User: The target is regulatory protein RecX from Gammaproteobacteria: MIWTRTSKTTGGASADRQTVEPAAIRAKALELLARREHARLELRQKLVQRGFPAECIDPVLDQLAKEHLLDESRYAELYACSRAGKGYGPLRIARELRERGVSQELVDQTLSKLEDDWPLNLRELHRKRFKSLIPAHATERMQQIRVFRQHGFTLEQIKHLFDLTT

The starting nanobody, numbered sequentially along its chain: EVQLQASGGGFVQPGGSLRLSCAASGSTSPRSPIGWFRQAPGKEREFVSAIMTGFGGPSYYADSVKGRFTISRDNSKNTVYLQMNSLRAEDTATYYCAPIEDMFDDDGYDYWGQGTQVTVSS

Here is the predicted structure of the unmutated complex.
Amino acid sequence: MIWTRTSKTTGGASADRQTVEPAAIRAKALELLARREHARLELRQKLVQRGFPAECIDPVLDQLAKEHLLDESRYAELYACSRAGKGYGPLRIARELRERGVSQELVDQTLSKLEDDWPLNLRELHRKRFKSLIPAHATERMQQIRVFRQHGFTLEQIKHLFDLTT
Amino acid sequence: EVQLQASGGGFVQPGGSLRLSCAASGSTSPRSPIGWFRQAPGKEREFVSAIMTGFGGPSYYADSVKGRFTISRDNSKNTVYLQMNSLRAEDTATYYCAPIEDMFDDDGYDYWGQGTQVTVSS
């Protein structure tokens, strides 16, 4: 649908009020980053919500990344560790990081660093949800597998858990 | 229920040092990722430092404290420490410790325990 601008009687003046200096965008971005780490996409969205034009935001975020003040590697590590502590496995955490705009390459690098922790985290989930009960029948085993898969653990990790407890 | 108790605050002159303690009680795992946060009067809470249990136990610092503050963990005492050196007036705040998972929920600050006051003045 095409719009005309003929509804204004004082045209031109209001366009000047939307000009935004890069320093103002940078100051708000640094305020948000002081609270916690952000993914680039998340920070961009918050700045858009504050009324900054998207085309003015991206160069500021590029410079912050170059200065390592915006650092998605730090963000991904903190995020993955926090979610693993809640009992989530690598498949779910990978999906969540991708939804937050973290590249697949960085997701893979981040989650590989937790390789030794996944078995421990899965064992803790098993204890919490099933009191470490060894499934006696195929139906019970499949019920436990469904829960572990919903939390984002791989079939290989689940098989390893059951092999150690059998 | 996790209970984290921050302590060790006080009054100190600029350039001085303090060590804060974050003790876990109840059923808290000694391997839990812990962060330090601070809030000055009239300002939002901000991140200070975090120590992880995964990834070989790395530590993270806000740029404003990097090189001056050191976070550490003593698993035998189930306690996380924040060593604060070269303190400045800008470090004056109430300091809190909390699980890092709460920082990714923008509303997650509501259930943090009491903090410990650090005041840096001449």
């Amino acid at each position: 649908m095409i719009w005309t601008r003929t509804s204004k009687t004082t045209g031109g003046a209001s366009a000047d009020r939307q000009t935004v200096e890069p320093a103002a965008i940078r100051a708000k971005a640094l305020e948000l980053l002081a609270r916690r780490e952000h993914a680039r996409l998340e920070l961009r969205q918050k700045l858009v919500q504050r009324g900054f034009p998207a085309e003015c935001i991206d160069p500021v975020l590029d410079q912050l990344a170059k200065e390592h003040l915006l650092d998605e590697s730090r963000y991904a590590e903190l995020y993955a560790c926090s979610r693993a502590g809640k009992g989530y496995g690598p498949l779910r955490i990978a999906r969540e990081l991708r939804e937050r705009g973290v590249s697949q390459e960085l997701v893979d690098q981040t989650l590989s660093k937790l390789e030794d922790d996944w078995p421990l985290n899965l064992r803790e989930l098993h204890r919490k949800r099933f009191k470490s009960l060894i499934p006696a029948h195929a139906t019970e085993r499949m019920q436990q597998i469904r829960v572990f898969r919903q939390h984002g653990f791989t079939l290989e990790q689940i098989k390893h858990l059951f092999d150690l407890t059998t | 229920e996790v209970q984290l108790q921050a302590s060790g605050g006080g009054f100190v002159q600029p350039g001085g040092s303090l060590r804060l303690s974050c003790a876990a009680s109840g059923s808290t795992s000694p391997r839990s990722p812990i962060g330090w946060f601070r809030q000055a009067p009239g300002k939002e809470r901000e991140f200070v430092s975090a120590i992880m249990t995964g990834f070989g136990g790395p530590s993270y610092y806000a740029d404003s404290v990097k090189g001056r503050f050191t976070i550490s963990r003593d698993n035998s005492k189930n306690t996380v420490y924040l060593q604060m050196n070269s303190l400045r007036a800008e470090d004056t705040a109430t300091y809190y410790c909390a699980p890092i998972e709460d920082m990714f929920d923008d509303d997650g600050y509501d259930y943090w325990g009491q903090g410990t006051q650090v005041t840096v003045s001449s």

Reply: All structures and binding effects discussed here are computed predictions, not measurements.

User: Do A50L, E101V and D106A make this binder stickier to the target?

Reply: No, it is predicted to be far less sticky. In CDR2, L50 settles against target L78, and in CDR3, V101 still touches target K86. But A106 gives up salt bridges to target R36 and K46, a plausible cost, and framework F47 loses a backbone hydrogen bond to target R35.

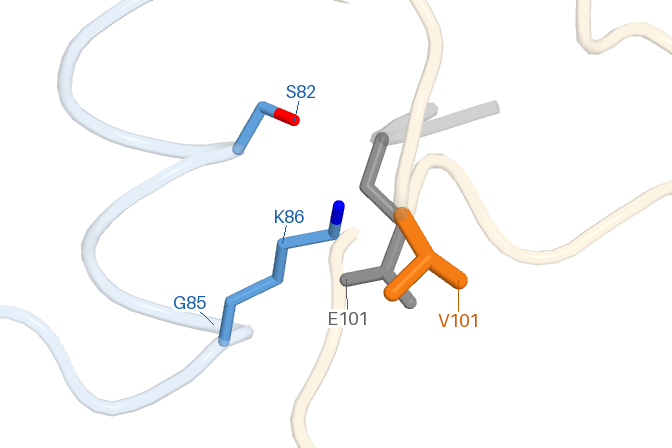
E101V near target S82, G85 and K86, with the old side chain gray, the new one orange and target residues blue. Throughout, dashed lines are the polar contacts of just the one model drawn; the discussion ignores those that don't recur across predictions.

User: Would P33A, I100Q and F104H strengthen the binder's grip?

Reply: No, the predicted grip weakens greatly, and no reliable bound structure emerges. Originally, CDR1's P33 rests on target C81, I100 on target L78, and F104 on target Y75, L78, Y79 and S82. Smaller or more polar replacements may suit this largely nonpolar surface poorly.

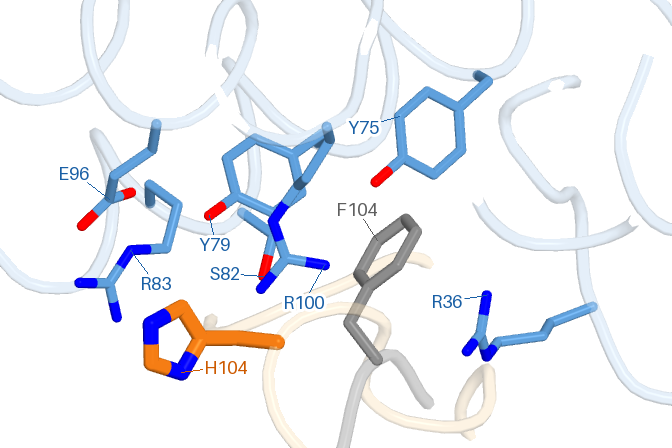
F104H with target Y75, Y79 and S82.

User: Is binding preserved, improved or reduced following G54L, P58R and M103A?

Reply: Improved, in the prediction, so this variant becomes the current lead. In CDR2, where glycine only grazed the target, L54 lies against C81, L114 and D117. R58 adds a salt bridge to target E77 where proline made no lasting contact. These gains probably outweigh A103 losing methionine's contact with target L78.

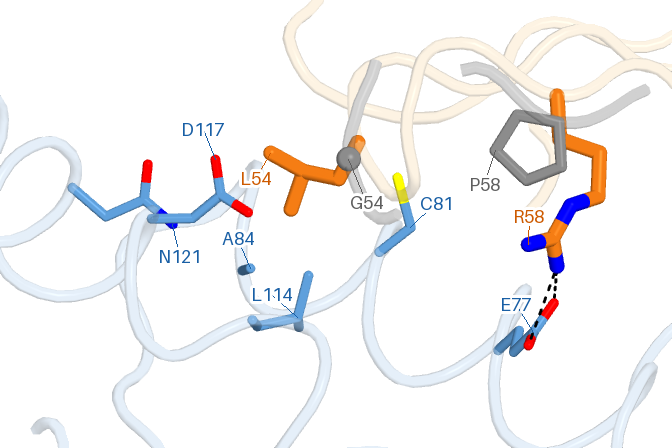
G54L and P58R with target E77, C81, L114 and D117.

User: How do L54P, F55H and F104D look for binding?

Reply: Poor; predicted binding deteriorates sharply, and the nanobody docks differently. P54 and H55 lose their hold, including phenylalanine's broad contact with target E77, A80, C81, T110, K113 and L114. D104 trades target L78 and Y79 for salt bridges to R36 and K46, but sits near the like-charged E42.

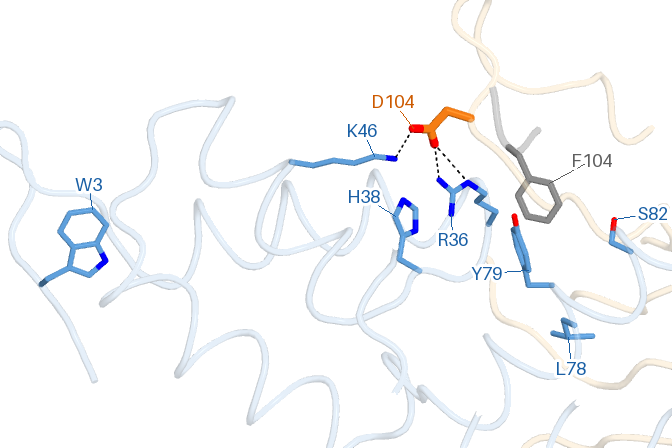
F104D with target R36, K46, L78 and Y79.

User: Do S32N, I100K and F104D bring stronger binding than the current lead's?

Reply: No, predicted binding weakens drastically, with no trustworthy placement. In the current lead, S32 only brushes the target and I100 has no lasting contact. That makes F104's lost packing on target L78 and Y79 a suspect, though burying a charge at 100 could also hurt.

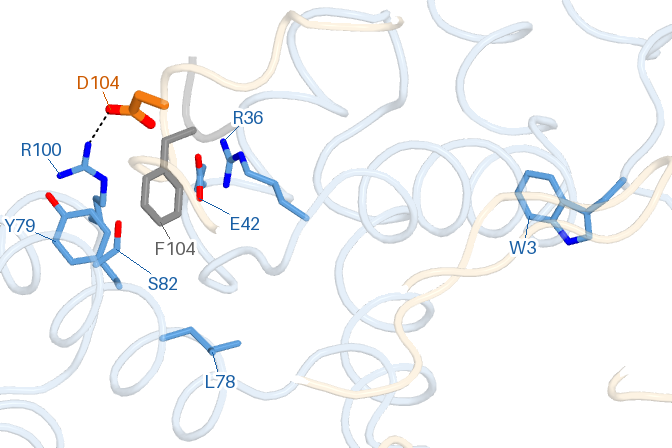
F104D with target R36, L78 and Y79.

User: Do M52F, A103Y and F104Y weaken the interaction?

Reply: Yes, the predicted interaction is much weaker. F52 keeps target L78 and C81 but leaves E77. Y103 reaches target R35 and R36, while Y104 gains R36 and Y75 but leaves Y79. Binder E101 also loses its hydrogen bond to target S82. The bulkier side chains may disturb the fit despite their new contacts.

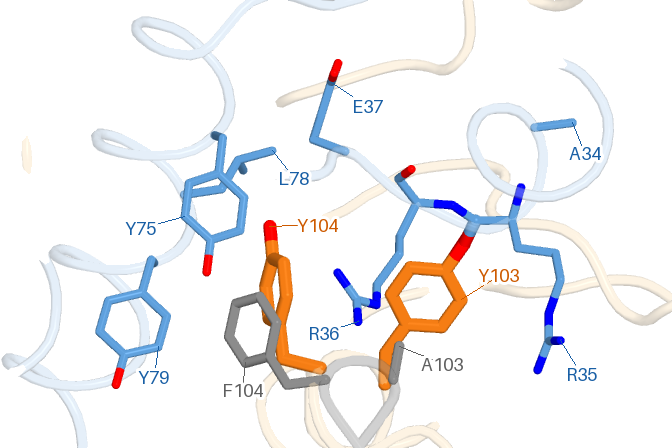
F104Y and A103Y with target R35, R36, Y75 and Y79.

User: Do S32I, L54R and F55S make the binder stickier?

Reply: No, it is modelled as much less sticky, and its position shifts. R54 forms a salt bridge with target D117 but leaves C81 and L114, while I32 and S55 hold nothing steadily. The new charge pair apparently cannot replace the lost packing.

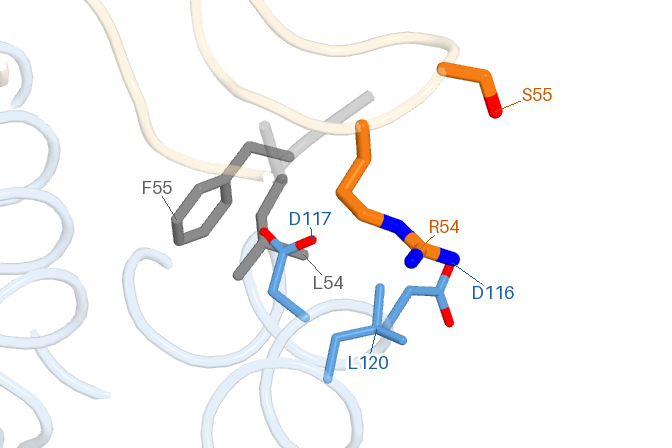
L54R and F55S near target D117 and L120, with the old binder laid onto the new pose.

User: Would L54K, R58H and I100V strengthen the grip?

Reply: No, the predicted grip weakens. K54 leaves target C81 and L114 and only skims D117, and H58 loses the salt bridge to target E77. V100 picks up target L78, which seems too little compensation.

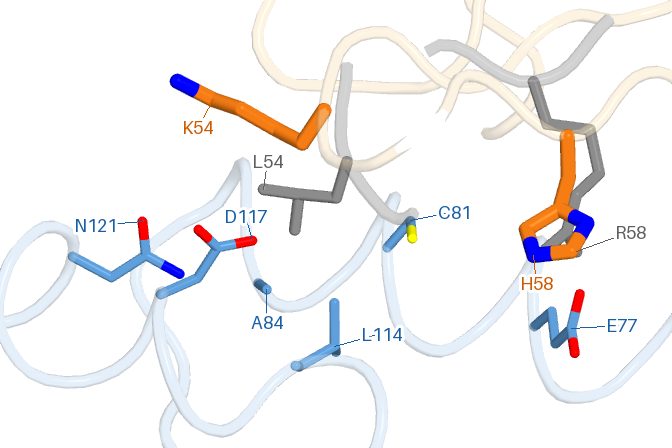
L54K and R58H with target E77, C81, L114 and D117.

User: Is binding preserved, improved or reduced following M52I, R58Y and D106N?

Reply: Greatly reduced, by prediction. I52 still rests on target L78 and C81, but neutral Y58 and N106 abandon the salt bridges to target E77, R36 and K46. Losing charge pairs in both loops is a likely explanation.

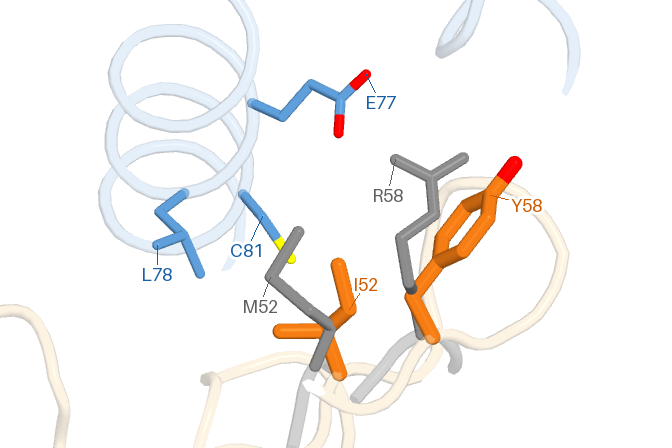
M52I and R58Y with target E77, L78 and C81.

User: How do M52L, D107E and G108D look?

Reply: Promising: predicted binding improves, and this variant becomes the current lead. L52 keeps methionine's contacts with target L78 and C81, though not E77. CDR3 positions 107 and 108 make no lasting contact before or after, and two hydrogen bonds disappear elsewhere, so the contacts do not explain the gain.

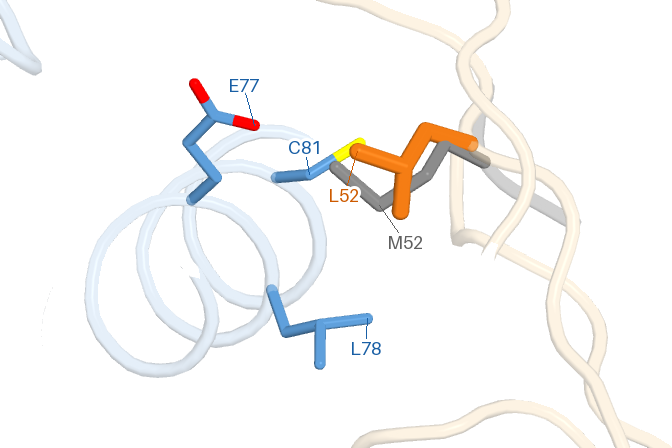
M52L with target E77, L78 and C81.

User: Do S32I, F55G and Y109F bring stronger binding than the current lead's?

Reply: No; predicted binding roughly matches it. G55 sheds the ring's extensive packing, but its backbone hydrogen-bonds to target D117, which may compensate. I32 now leans on target G85 and K86, and L54 moves from target C81 and L114 to A84. Position 109 remains unengaged.

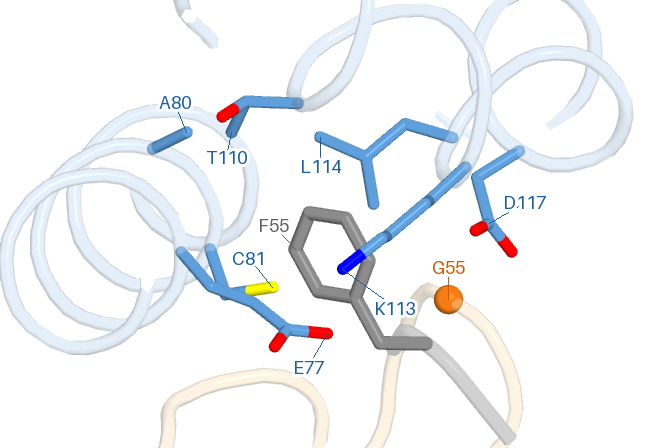
F55G with target E77, L114 and D117.

User: Do T28I, F55G and Y109F weaken the interaction?

Reply: No, the predicted interaction is essentially unaffected. In CDR1, I28 loses only a glancing touch on target R127. G55 again bonds to target D117, and binder R31 again gains a hydrogen bond to target N121. This arrangement evidently holds without S32I.

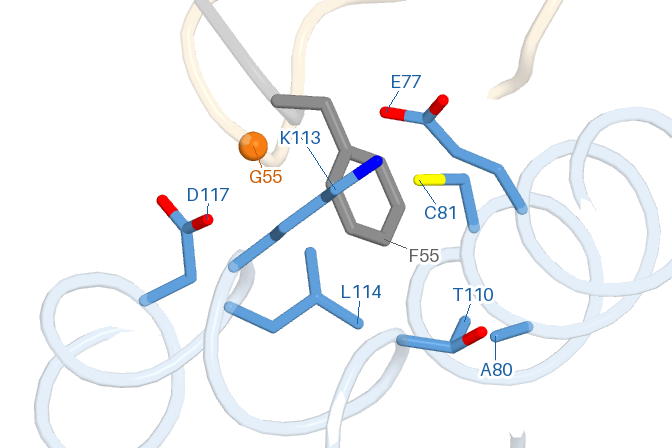
F55G with target C81, K113 and D117.

User: Do T28I, L54Q and F55S make the binder stickier?

Reply: No, it is predicted to be about equally sticky. I28 stays clear of the target. Q54 leaves target C81 and L114 but hydrogen-bonds to N121. S55 bonds to target E77 and, through its backbone, D117, while binder R31 forms a salt bridge with D117. This polar network seems to substitute for the lost packing.

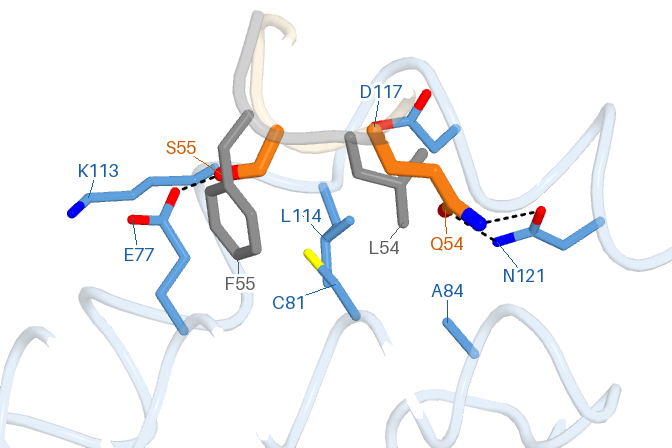
F55S and L54Q with target E77, D117 and N121.

User: Would L54Q, F55S and D106N strengthen the grip?

Reply: No, the predicted grip weakens. Q54 and S55 again bond to target N121, E77 and D117, but N106 loses the salt bridge to target K46. The same CDR2 pair was tolerated alongside T28I, so removing D106's charge is the likeliest cause.

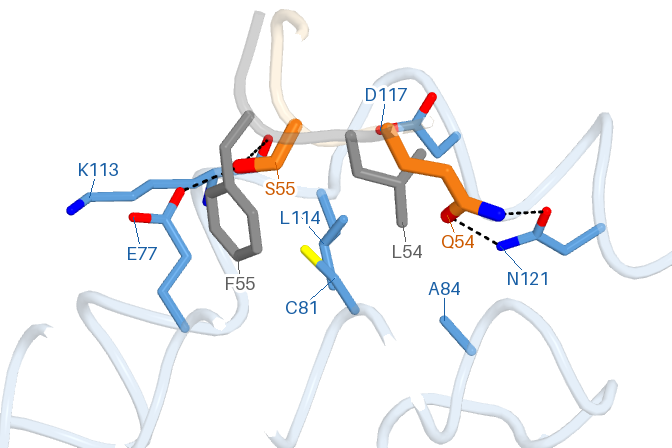
F55S and L54Q with target E77, K113, D117 and N121.

User: Is binding preserved, improved or reduced following R31K, F55W and D105I?

Reply: Sharply reduced, in the prediction. K31 keeps arginine's contacts with target G85 and E124, and position 105 has no lasting contact either way. W55 loses all of phenylalanine's packing, perhaps because the larger ring does not fit.

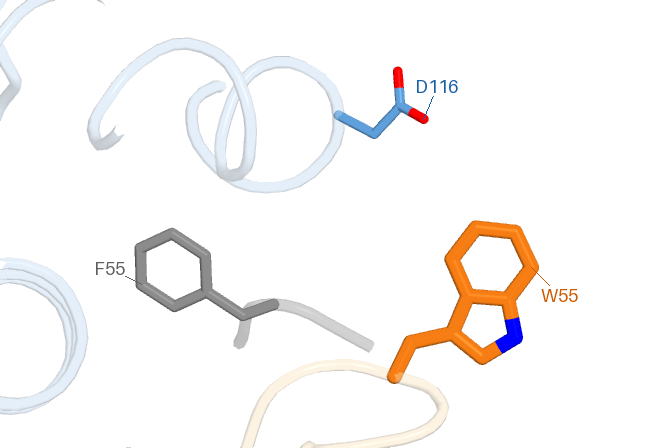
F55W near target D116, with the old binder laid onto the new pose.

User: How do S32Y, P33T and A103K look?

Reply: Poor; predicted binding deteriorates. Y32 only grazes target K86, and T33 loosens proline's fit against target C81 and S82. K103 loses a backbone hydrogen bond to target R36, possibly because two positive charges make unfavorable neighbors.

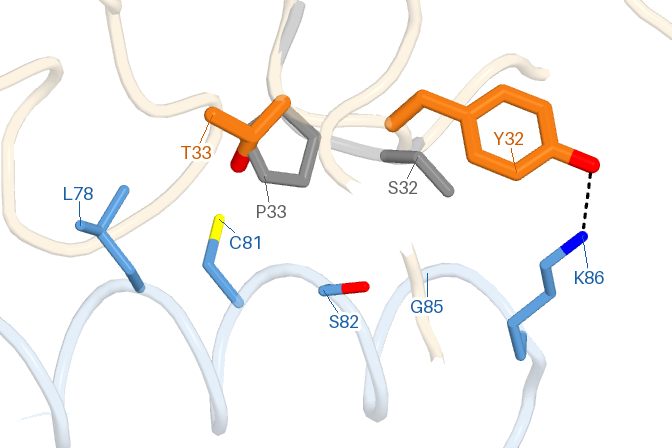
P33T and S32Y with target C81, S82 and K86.

User: Do R31Q, A50G and L54I bring stronger binding than the current lead's?

Reply: No, predicted binding weakens greatly, and no dependable complex emerges. The mutations alter R31's contact with target G85 and E124, A50's light touch on L78, and L54's fit against C81, L114 and D117. Without a reliable structure, the cause stays unresolved.

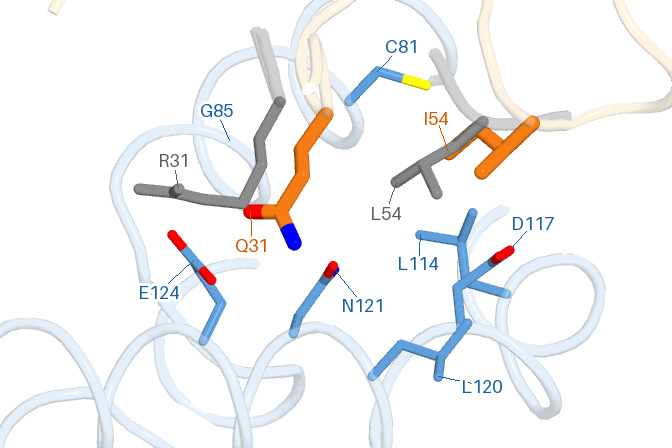
L54I and R31Q with target C81, G85, L114, D117 and E124.

User: Which design is best overall, and what does this target want?

Reply: The best carries M52L, G54L, P58R, M103A, D107E and G108D, and is predicted to bind far better than the starting nanobody: EVQLQASGGGFVQPGGSLRLSCAASGSTSPRSPIGWFRQAPGKEREFVSAILTLFGGRSYYADSVKGRFTISRDNSKNTVYLQMNSLRAEDTATYYCAPIEDAFDDEDYDYWGQGTQVTVSS

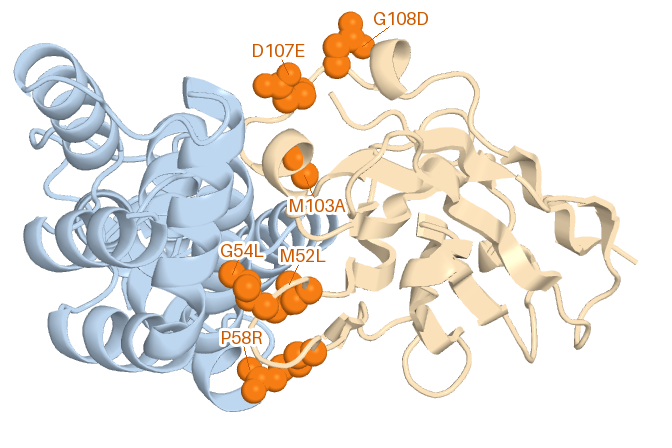
The final complex, with the target pale blue, the binder pale orange and side chains that differ from the start as orange spheres.

The predictions favor nonpolar cover over target L78, Y79, C81 and L114, supplied by binder P33, L52, L54, F55 and F104. Around it, they favor arginine at 58 facing target E77, aspartate at 106 facing target K46, and a small residue at 103 beside target R36. Framework E44, F47 and Y60, never varied, also engage the target.

Binder positions 54 and 55 allow alternatives: glycine at 55, or Q54 with S55, can hold predicted binding level when hydrogen bonds replace packing. The predictions discourage neutralizing D106, replacing F104 or R58, placing a positive charge at 54, and enlarging 55 to tryptophan. Since mutations always come in groups, each of these preferences is an inference.